# Reshaping a nanobody against a winged helix regulator

The target is a winged helix family transcriptional regulator from Clostridia.

Target sequence: MRLYVYKLVTTFLYNGVKEVNIVAENKVELGGVLVDFSARRVFVGGEEIRLMPQEFNLLMVLIKYHDCALSREKLLQLAWGYTYAGDTRTVDVHIQKLRQKLGLEKTIQTVFKLGYRLNADI

Starting nanobody, numbered sequentially along the chain: EVQLVESGGGLVQPGGSLRLSCAASGVTEDIVITGWFRQAPGKGREFVATHQTIFGYERTNYADSVKGRFTISRDNAGNSVYLQMNSLRAEDTAVYYCLFDGFTRDSEELFKKYWGQGTQVTVSS

Folding the sequences together gives this model.
Amino acid sequence: MRLYVYKLVTTFLYNGVKEVNIVAENKVELGGVLVDFSARRVFVGGEEIRLMPQEFNLLMVLIKYHDCALSREKLLQLAWGYTYAGDTRTVDVHIQKLRQKLGLEKTIQTVFKLGYRLNADI
Amino acid sequence: EVQLVESGGGLVQPGGSLRLSCAASGVTEDIVITGWFRQAPGKGREFVATHQTIFGYERTNYADSVKGRFTISRDNAGNSVYLQMNSLRAEDTAVYYCLFDGFTRDSEELFKKYWGQGTQVTVSS
Repeated sequence: MRLYVYKLVTTFLYNGVKEVNIVAENKVELGGVLVDFSARRVFVGGEEIRLMPQEFNLLMVLIKYHDCALSREKLLQLAWGYTYAGDTRTVDVHIQKLRQKLGLEKTIQTVFKLGYRLNADI
Repeated sequence: EVQLVESGGGLVQPGGSLRLSCAASGVTEDIVITGWFRQAPGKGREFVATHQTIFGYERTNYADSVKGRFTISRDNAGNSVYLQMNSLRAEDTAVYYCLFDGFTRDSEELFKKYWGQGTQVTVSS
């Protein structure tokens, strides 16, 4: 599993040769899945996969905090909102949809008694 | 040492406006969520507003009682959070607390909350 960290410098200086360490944070690739953060679009094998807004939000949270086990409660706060009062099983449903839609069953791991973790190849 | 310094509270007439500020210093964590809560006499601490940014995506959330009247914002450096309060009502009278929720991989506790000391807002004729 590979994450490409991109940091895009989108100024007129981009037309000039930018020296060393230009990094674009606009996109990441993991396990054949390309995620475009700014466009909020996801591609598997070049084909766009439609995610519901909350599915995409959850994916962003998992990528940002990759390799950290996040509790269902924390995932709910980060992806749905700080005071969202919904059932934490909503997280389970959305994790299952992300795994199935994107082929990330091995990448997004259930961590027993803790929650979920996205394992990234760096 | 982490310090959250709130300012901008005070006494205001109904229909008036106030702008609250909260500045953080000494925070070494990545600030994930910022927000405002309030506590009126005889009540528990109540959610008012939050602001969050992930990969340039910004999300704000408001309590139903303040939607359309209050606006949360955060400065570009992310160390200050603001609450613009318009069309103030008597029921907005409370002590307002800012919240910073920070993340670090350097601790067993990945997320840690910091609360301000509070600033009084009084809406009265």

All structures and binding outcomes here are computational predictions, not measurements.

## Design 1: D30E and K113D

Binder D30, in CDR1, forms a salt bridge with target K64, while K113, in CDR3, rests against target Y82. With both replacements the modelled interface improves, and this design becomes the current lead. E30 keeps the salt bridge, and D113 hydrogen-bonds to Y82. Either glutamate's longer reach or the new bond may help.

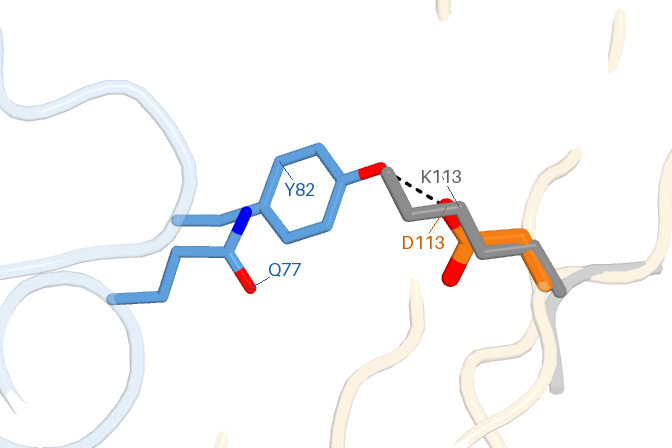
K113D beside target Q77 and Y82, with the old side chain gray, the new one orange and target residues blue. The close-ups each come from a single predicted structure, whose polar contacts are dashed; a bond that most other predictions lack is treated as absent in the text.

## Design 2: I33V and F55I

I33 in CDR1 touches target Y82, and F55 in CDR2 covers target F37, M60, I63 and K64. Computed binding holds about level, so the current lead stays. V33 still reaches Y82, but I55 keeps only F37 and K64. A new hydrogen bond from binder Q52 to the target Q77 backbone may compensate.

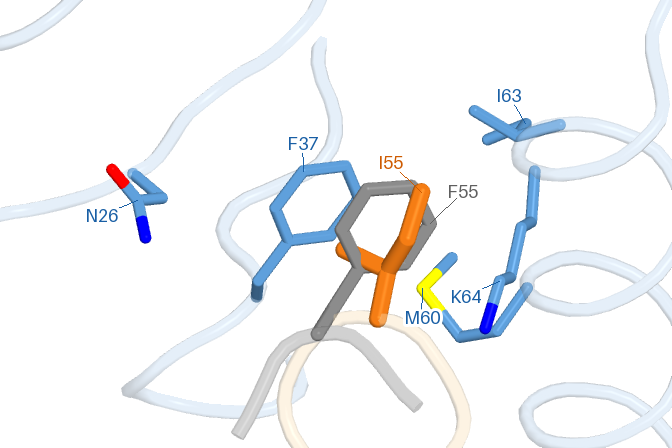
F55I near target F37, M60, I63 and K64.

## Design 3: T50V and D101W

T50 in CDR2 lies against target Y82, while D101 in CDR3 pairs with target K74. The modelled interface deteriorates. W101 trades the salt bridge for contact with target K74, Q77, L78 and Y82, but V50 only grazes Y82, and binder R105 loses its hold on the target. These losses probably outweigh the added packing.

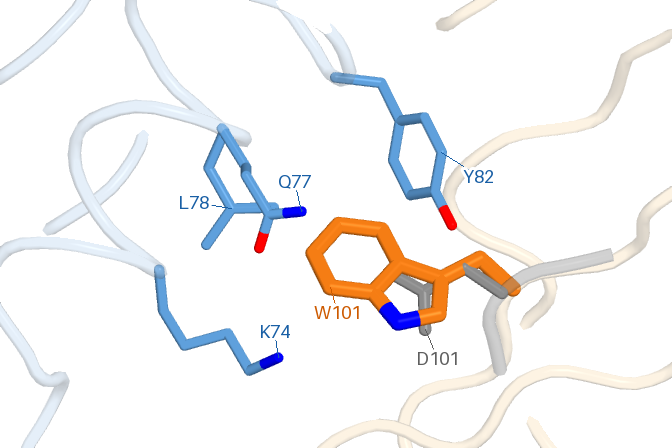
D101W among target K74, Q77, L78 and Y82.

## Design 4: Y57V and F103Y

Y57 in CDR2 leans on target R40, and F103 in CDR3 meets target Y65 and C68. Replacing them sends computed binding down. V57 merely brushes target F37, while Y103 retains only Y65. Valine may be too short to reach R40, and the added hydroxyl may fit poorly near C68.

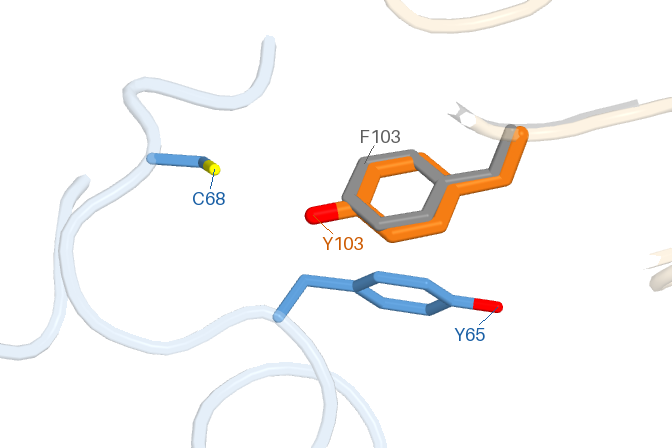
F103Y beside target Y65 and C68.

## Design 5: L99E and L110K

These CDR3 leucines contact target Y82 and C68, respectively. Computed binding goes down. K110 still reaches C68, but E99 has no stable partner, and binder I33 and D113 lose Y82. A carboxylate is probably a poor substitute for leucine against that aromatic ring.

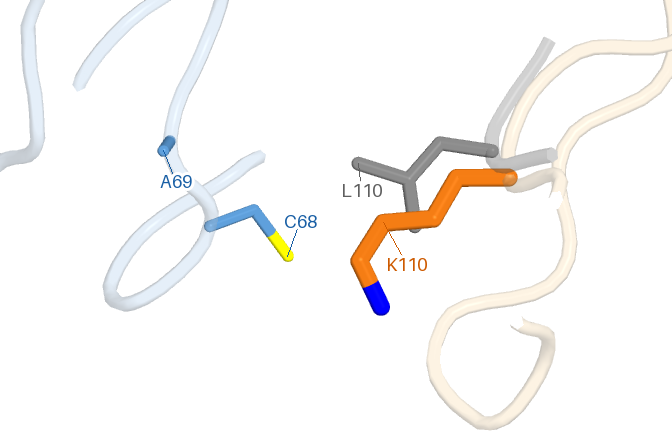
L110K near target C68 and A69.

## Design 6: I33M and I54W

Binder I33 touches target Y82, while I54 in CDR2 sits on target M60, V61 and K64. The modelled interface fares about the same, and neither replacement is kept. M33 adds target L78, and W54 exchanges K64 for target N57. Both sites seem to accept larger hydrophobic side chains.

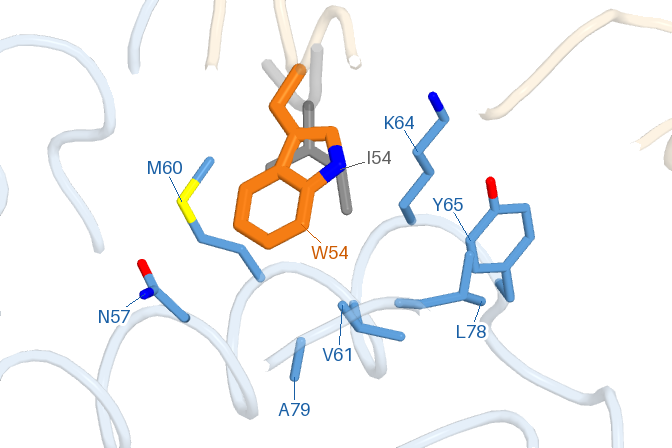
I54W alongside target N57, M60, V61 and K64.

## Design 7: D101W and F111L

Binder D101 makes its salt bridge with target K74, and F111 in CDR3 nestles among target Y65, L70, K74 and L78. Computed binding is essentially unchanged, leaving the current lead in place. L111 keeps only K74 and L78, a loss that W101's broad packing may offset. Since design 3 shares D101W, suspicion there shifts toward T50V.

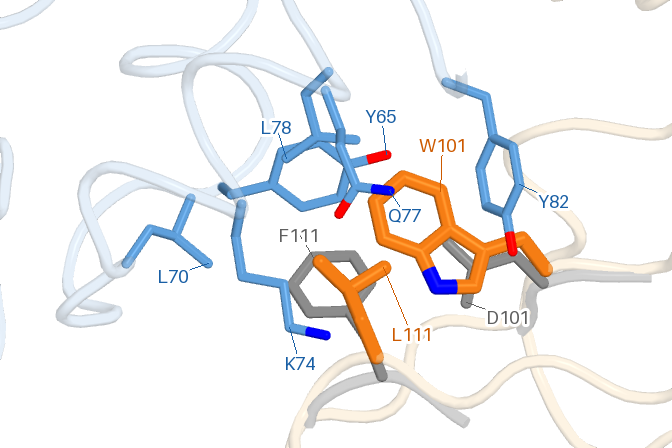
F111L and D101W with target Y65, L70, K74, Q77, L78 and Y82.

## Design 8: I54S and F55W

Binder I54 and F55 together cover target F37 and the helix from M60 to K64. Here the modelled interface deteriorates. S54 scarcely reaches K64, and W55 gains target V5 but gives up M60. Small, polar serine probably leaves the helix's hydrophobic face poorly covered, although tryptophan may share the blame.

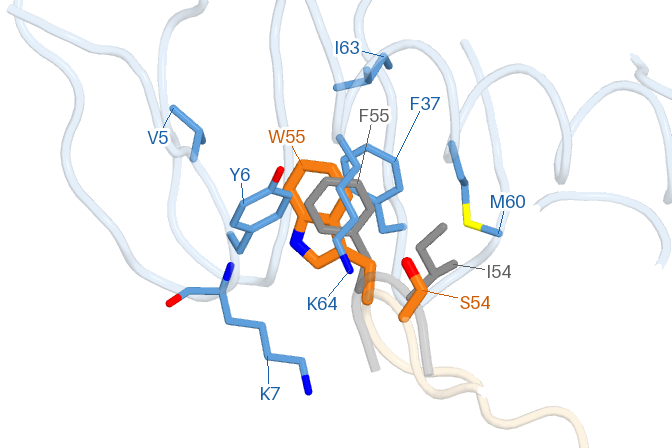
F55W and I54S near target V5, F37, M60, I63 and K64.

## Design 9: L99R and F111M

Binder L99 rests on target Y82, and F111 spans target Y65, L70, K74 and L78. Computed binding goes down sharply. R99 both touches and hydrogen-bonds to Y82, but M111 holds only L78, and binder D101 loses its salt bridge. Flexible methionine may fill this site less well than a ring.

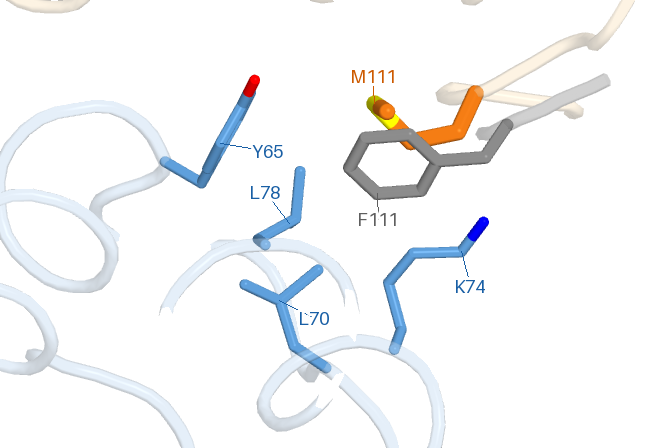
F111M among target Y65, L70, K74 and L78.

## Design 10: I54E and R105Y

Binder I54 contacts target M60, V61 and K64. R105 in CDR3 touches target C68 and hydrogen-bonds to the backbone of target K64 and H66. The modelled interface deteriorates badly. E54 makes only glancing contacts, and Y105 keeps C68 without either bond. Both charge on a hydrophobic patch and the loss of arginine's donors are plausible costs.

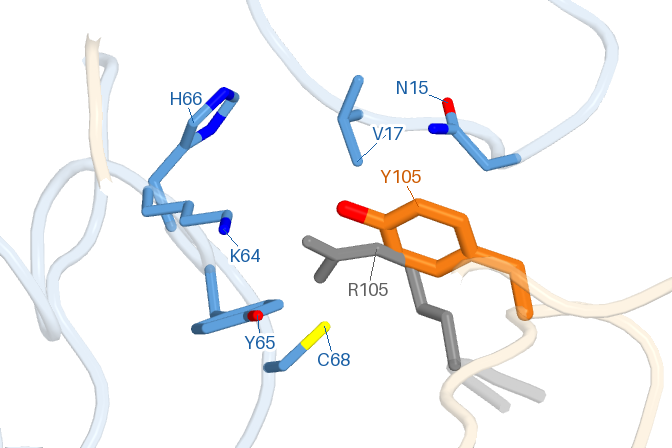
R105Y beside target K64, Y65, H66 and C68.

## Design 11: I33Y and F111E

Binder I33 meets target Y82, while F111 occupies the largely nonpolar site around target L70 and L78. The pair drives computed binding far down. Y33 adds L78, and E111 hydrogen-bonds to target S71 but leaves target Y65 and L78. The new bonds probably cannot repay the cost of stripping water from a carboxylate.

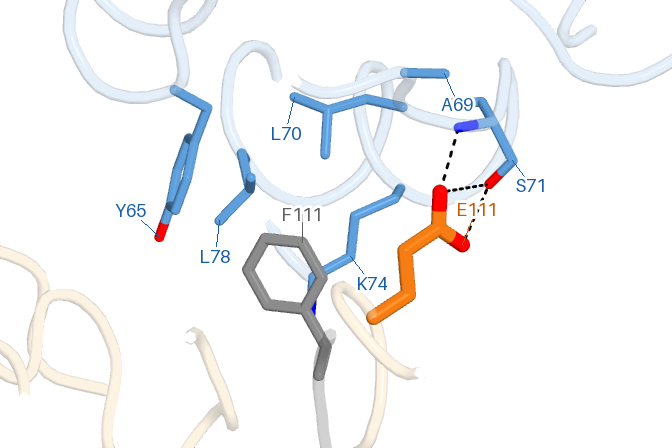
F111E with target Y65, L70, S71, K74 and L78.

## Design 12: R59K and L110I

R59 in CDR2 hydrogen-bonds to the backbone of target L78 and A79, and binder L110 touches target C68. The modelled interface deteriorates. K59 bonds to the target W80 backbone instead, while I110 retains C68. The contacts do not clearly explain this decline.

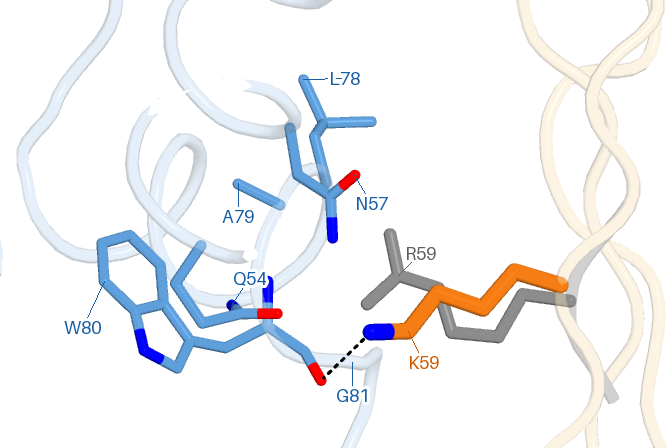
R59K near target L78, A79 and W80.

## Design 13: R105N and F111M

Binder R105 grips the target backbone at K64 and H66, and F111 lies between target Y65, L70, K74 and L78. Computed binding goes down steeply. The nanobody cannot be placed reliably, so its new contacts are unknown. Disturbing two CDR3 anchors together may be too much.

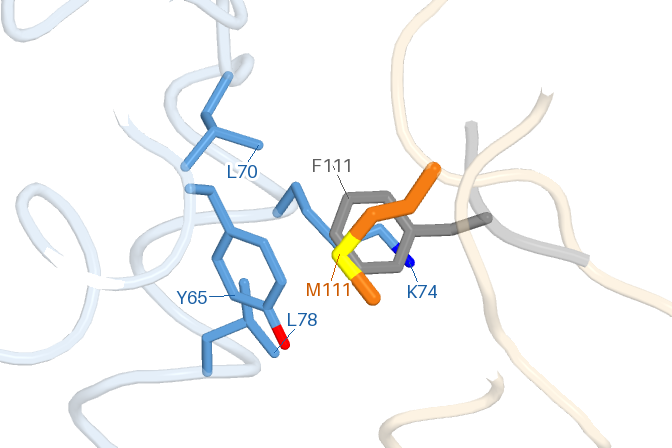
F111M and target Y65, L70, K74 and L78.

## Design 14: L99Y and F111M

Binder L99 borders target Y82, while F111 faces target Y65, L70, K74 and L78. The modelled interface deteriorates severely. Y99 touches and hydrogen-bonds to Y82, but M111 loses L70, and binder R105 leaves target C68. All three designs containing F111M fare very poorly, which implicates it without isolating it.

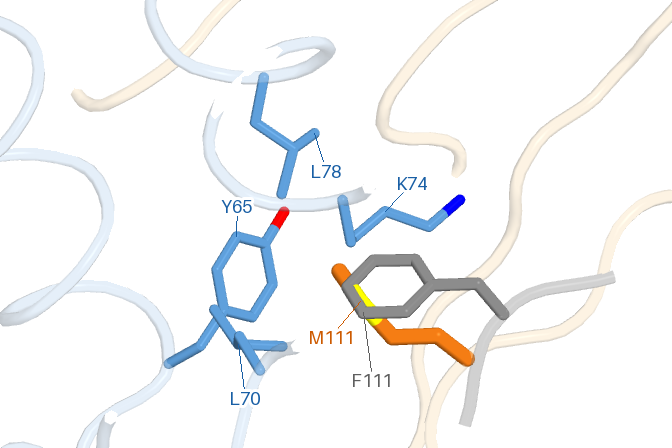
F111M facing target Y65, L70, K74 and L78.

## Design 15: T34V and R59L

T34 in CDR1 has no lasting target contact, whereas binder R59 bonds to the backbone of target L78 and A79. Computed binding goes up, making this the current lead. V34 stays off the target, and L59 just skims target N57.

Elsewhere, binder I33 gains target L78, framework F47 gains target Y82, and binder T50 bonds to the target G81 backbone, although binder D113 loses its hydrogen bond. The benefit may be indirect, with neighbours settling closer to the target.

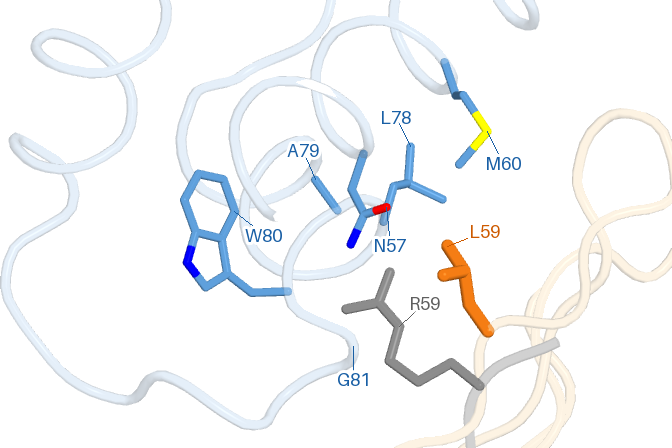
R59L near target N57, M60, L78 and A79.

## Design 16: V32A and D101L

V32 in CDR1 touches target Y65, and binder D101 still pairs with target K74. The modelled interface improves, and both replacements join the current lead. Each new side chain makes only light contact, but binder T50 now presses against target G81, and the binder T53 backbone bonds to target K64. The loops may seat better, and the salt bridge appears dispensable.

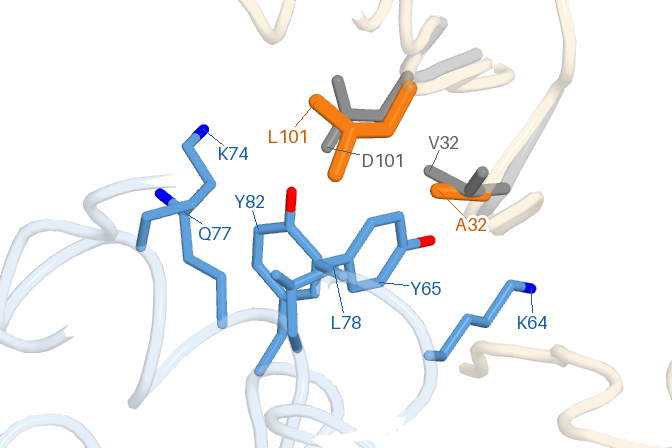
D101L and V32A with target K64, Y65, K74, L78 and Y82.

## Design 17: I33D and L101A

Binder I33 lies across target L78 and Y82, while L101 lightly touches both and target K74. Computed binding goes down markedly. The nanobody shifts as D33 forms a salt bridge with target K64 and a hydrogen bond with target Y65, while A101 makes little contact. Binder E30 loses K64, and binder T50 loses target G81. Aspartate may draw CDR1 away from its hydrophobic seat.

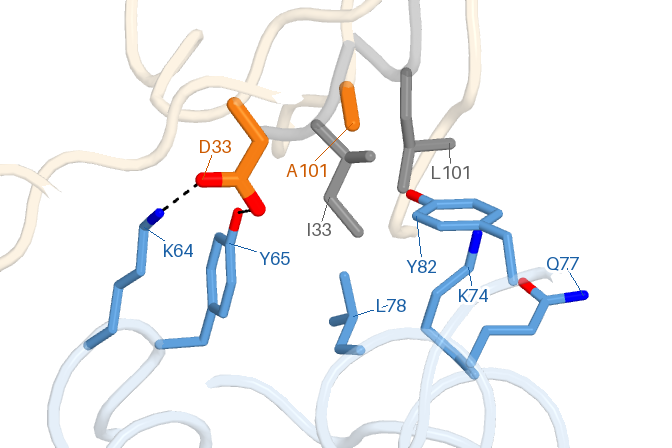
I33D and L101A with target K64, Y65, K74, L78 and Y82.

## Design 18: I33L and I54Y

Binder I33 contacts target L78 and Y82, and I54 contacts target M60 and K64. Computed binding hardly moves, so the current lead stands. L33 gives up L78, while Y54 adds target V61. Binder Y57 gains a hydrogen bond to target R40, but binder T50 loses target G81, so gains and losses seem to cancel.

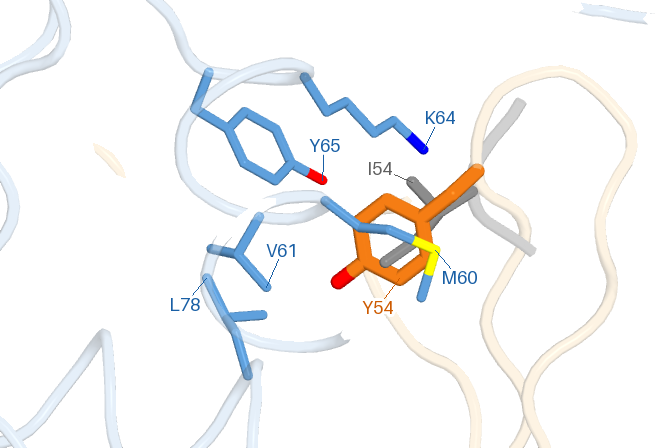
I54Y beside target M60, V61 and K64.

## What this target wants from a binder

Design 16 is the best overall, with computed binding far above the start. It carries D30E, V32A, T34V, R59L, D101L and K113D.

Final nanobody: EVQLVESGGGLVQPGGSLRLSCAASGVTEEIAIVGWFRQAPGKGREFVATHQTIFGYELTNYADSVKGRFTISRDNAGNSVYLQMNSLRAEDTAVYYCLFLGFTRDSEELFKDYWGQGTQVTVSS

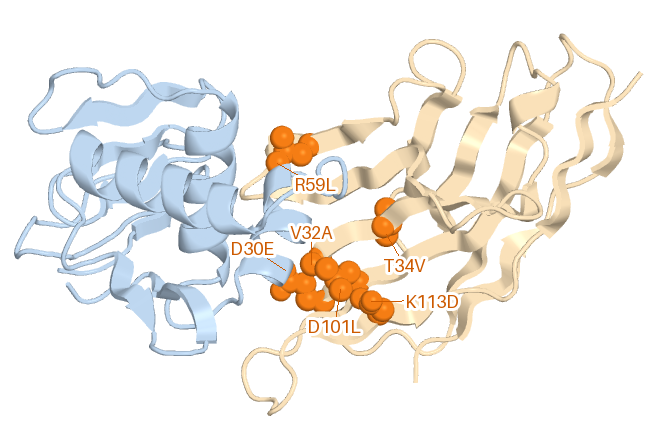
The final complex, with the target pale blue, the binder pale orange and side chains that differ from the start as orange spheres.

The predictions favor a mostly hydrophobic surround for target Y82, supplied by binder I33, F37, F47, T50 and L99. Along the target helix from N57 to K64, they favor sizeable nonpolar or aromatic side chains at binder positions 54 and 55, with leucine at 59. Binder Y57 lays a ring against target R40. In CDR3, F103 and L110 cover target C68, while phenylalanine at 111 spans target Y65, L70, K74 and L78.

The favored polar contacts include an acid at binder position 30 for target K64, and hydrogen bonds to the target backbone from binder T50, Q52 and R105.

Because replacements come in pairs, individual preferences remain inferences. Still, the predictions argue against charge at binder positions 33, 54, 99 and 111, serine at 54, methionine at 111, and giving up R105. A new hydrogen bond or salt bridge seldom seems to make up for lost hydrophobic fit.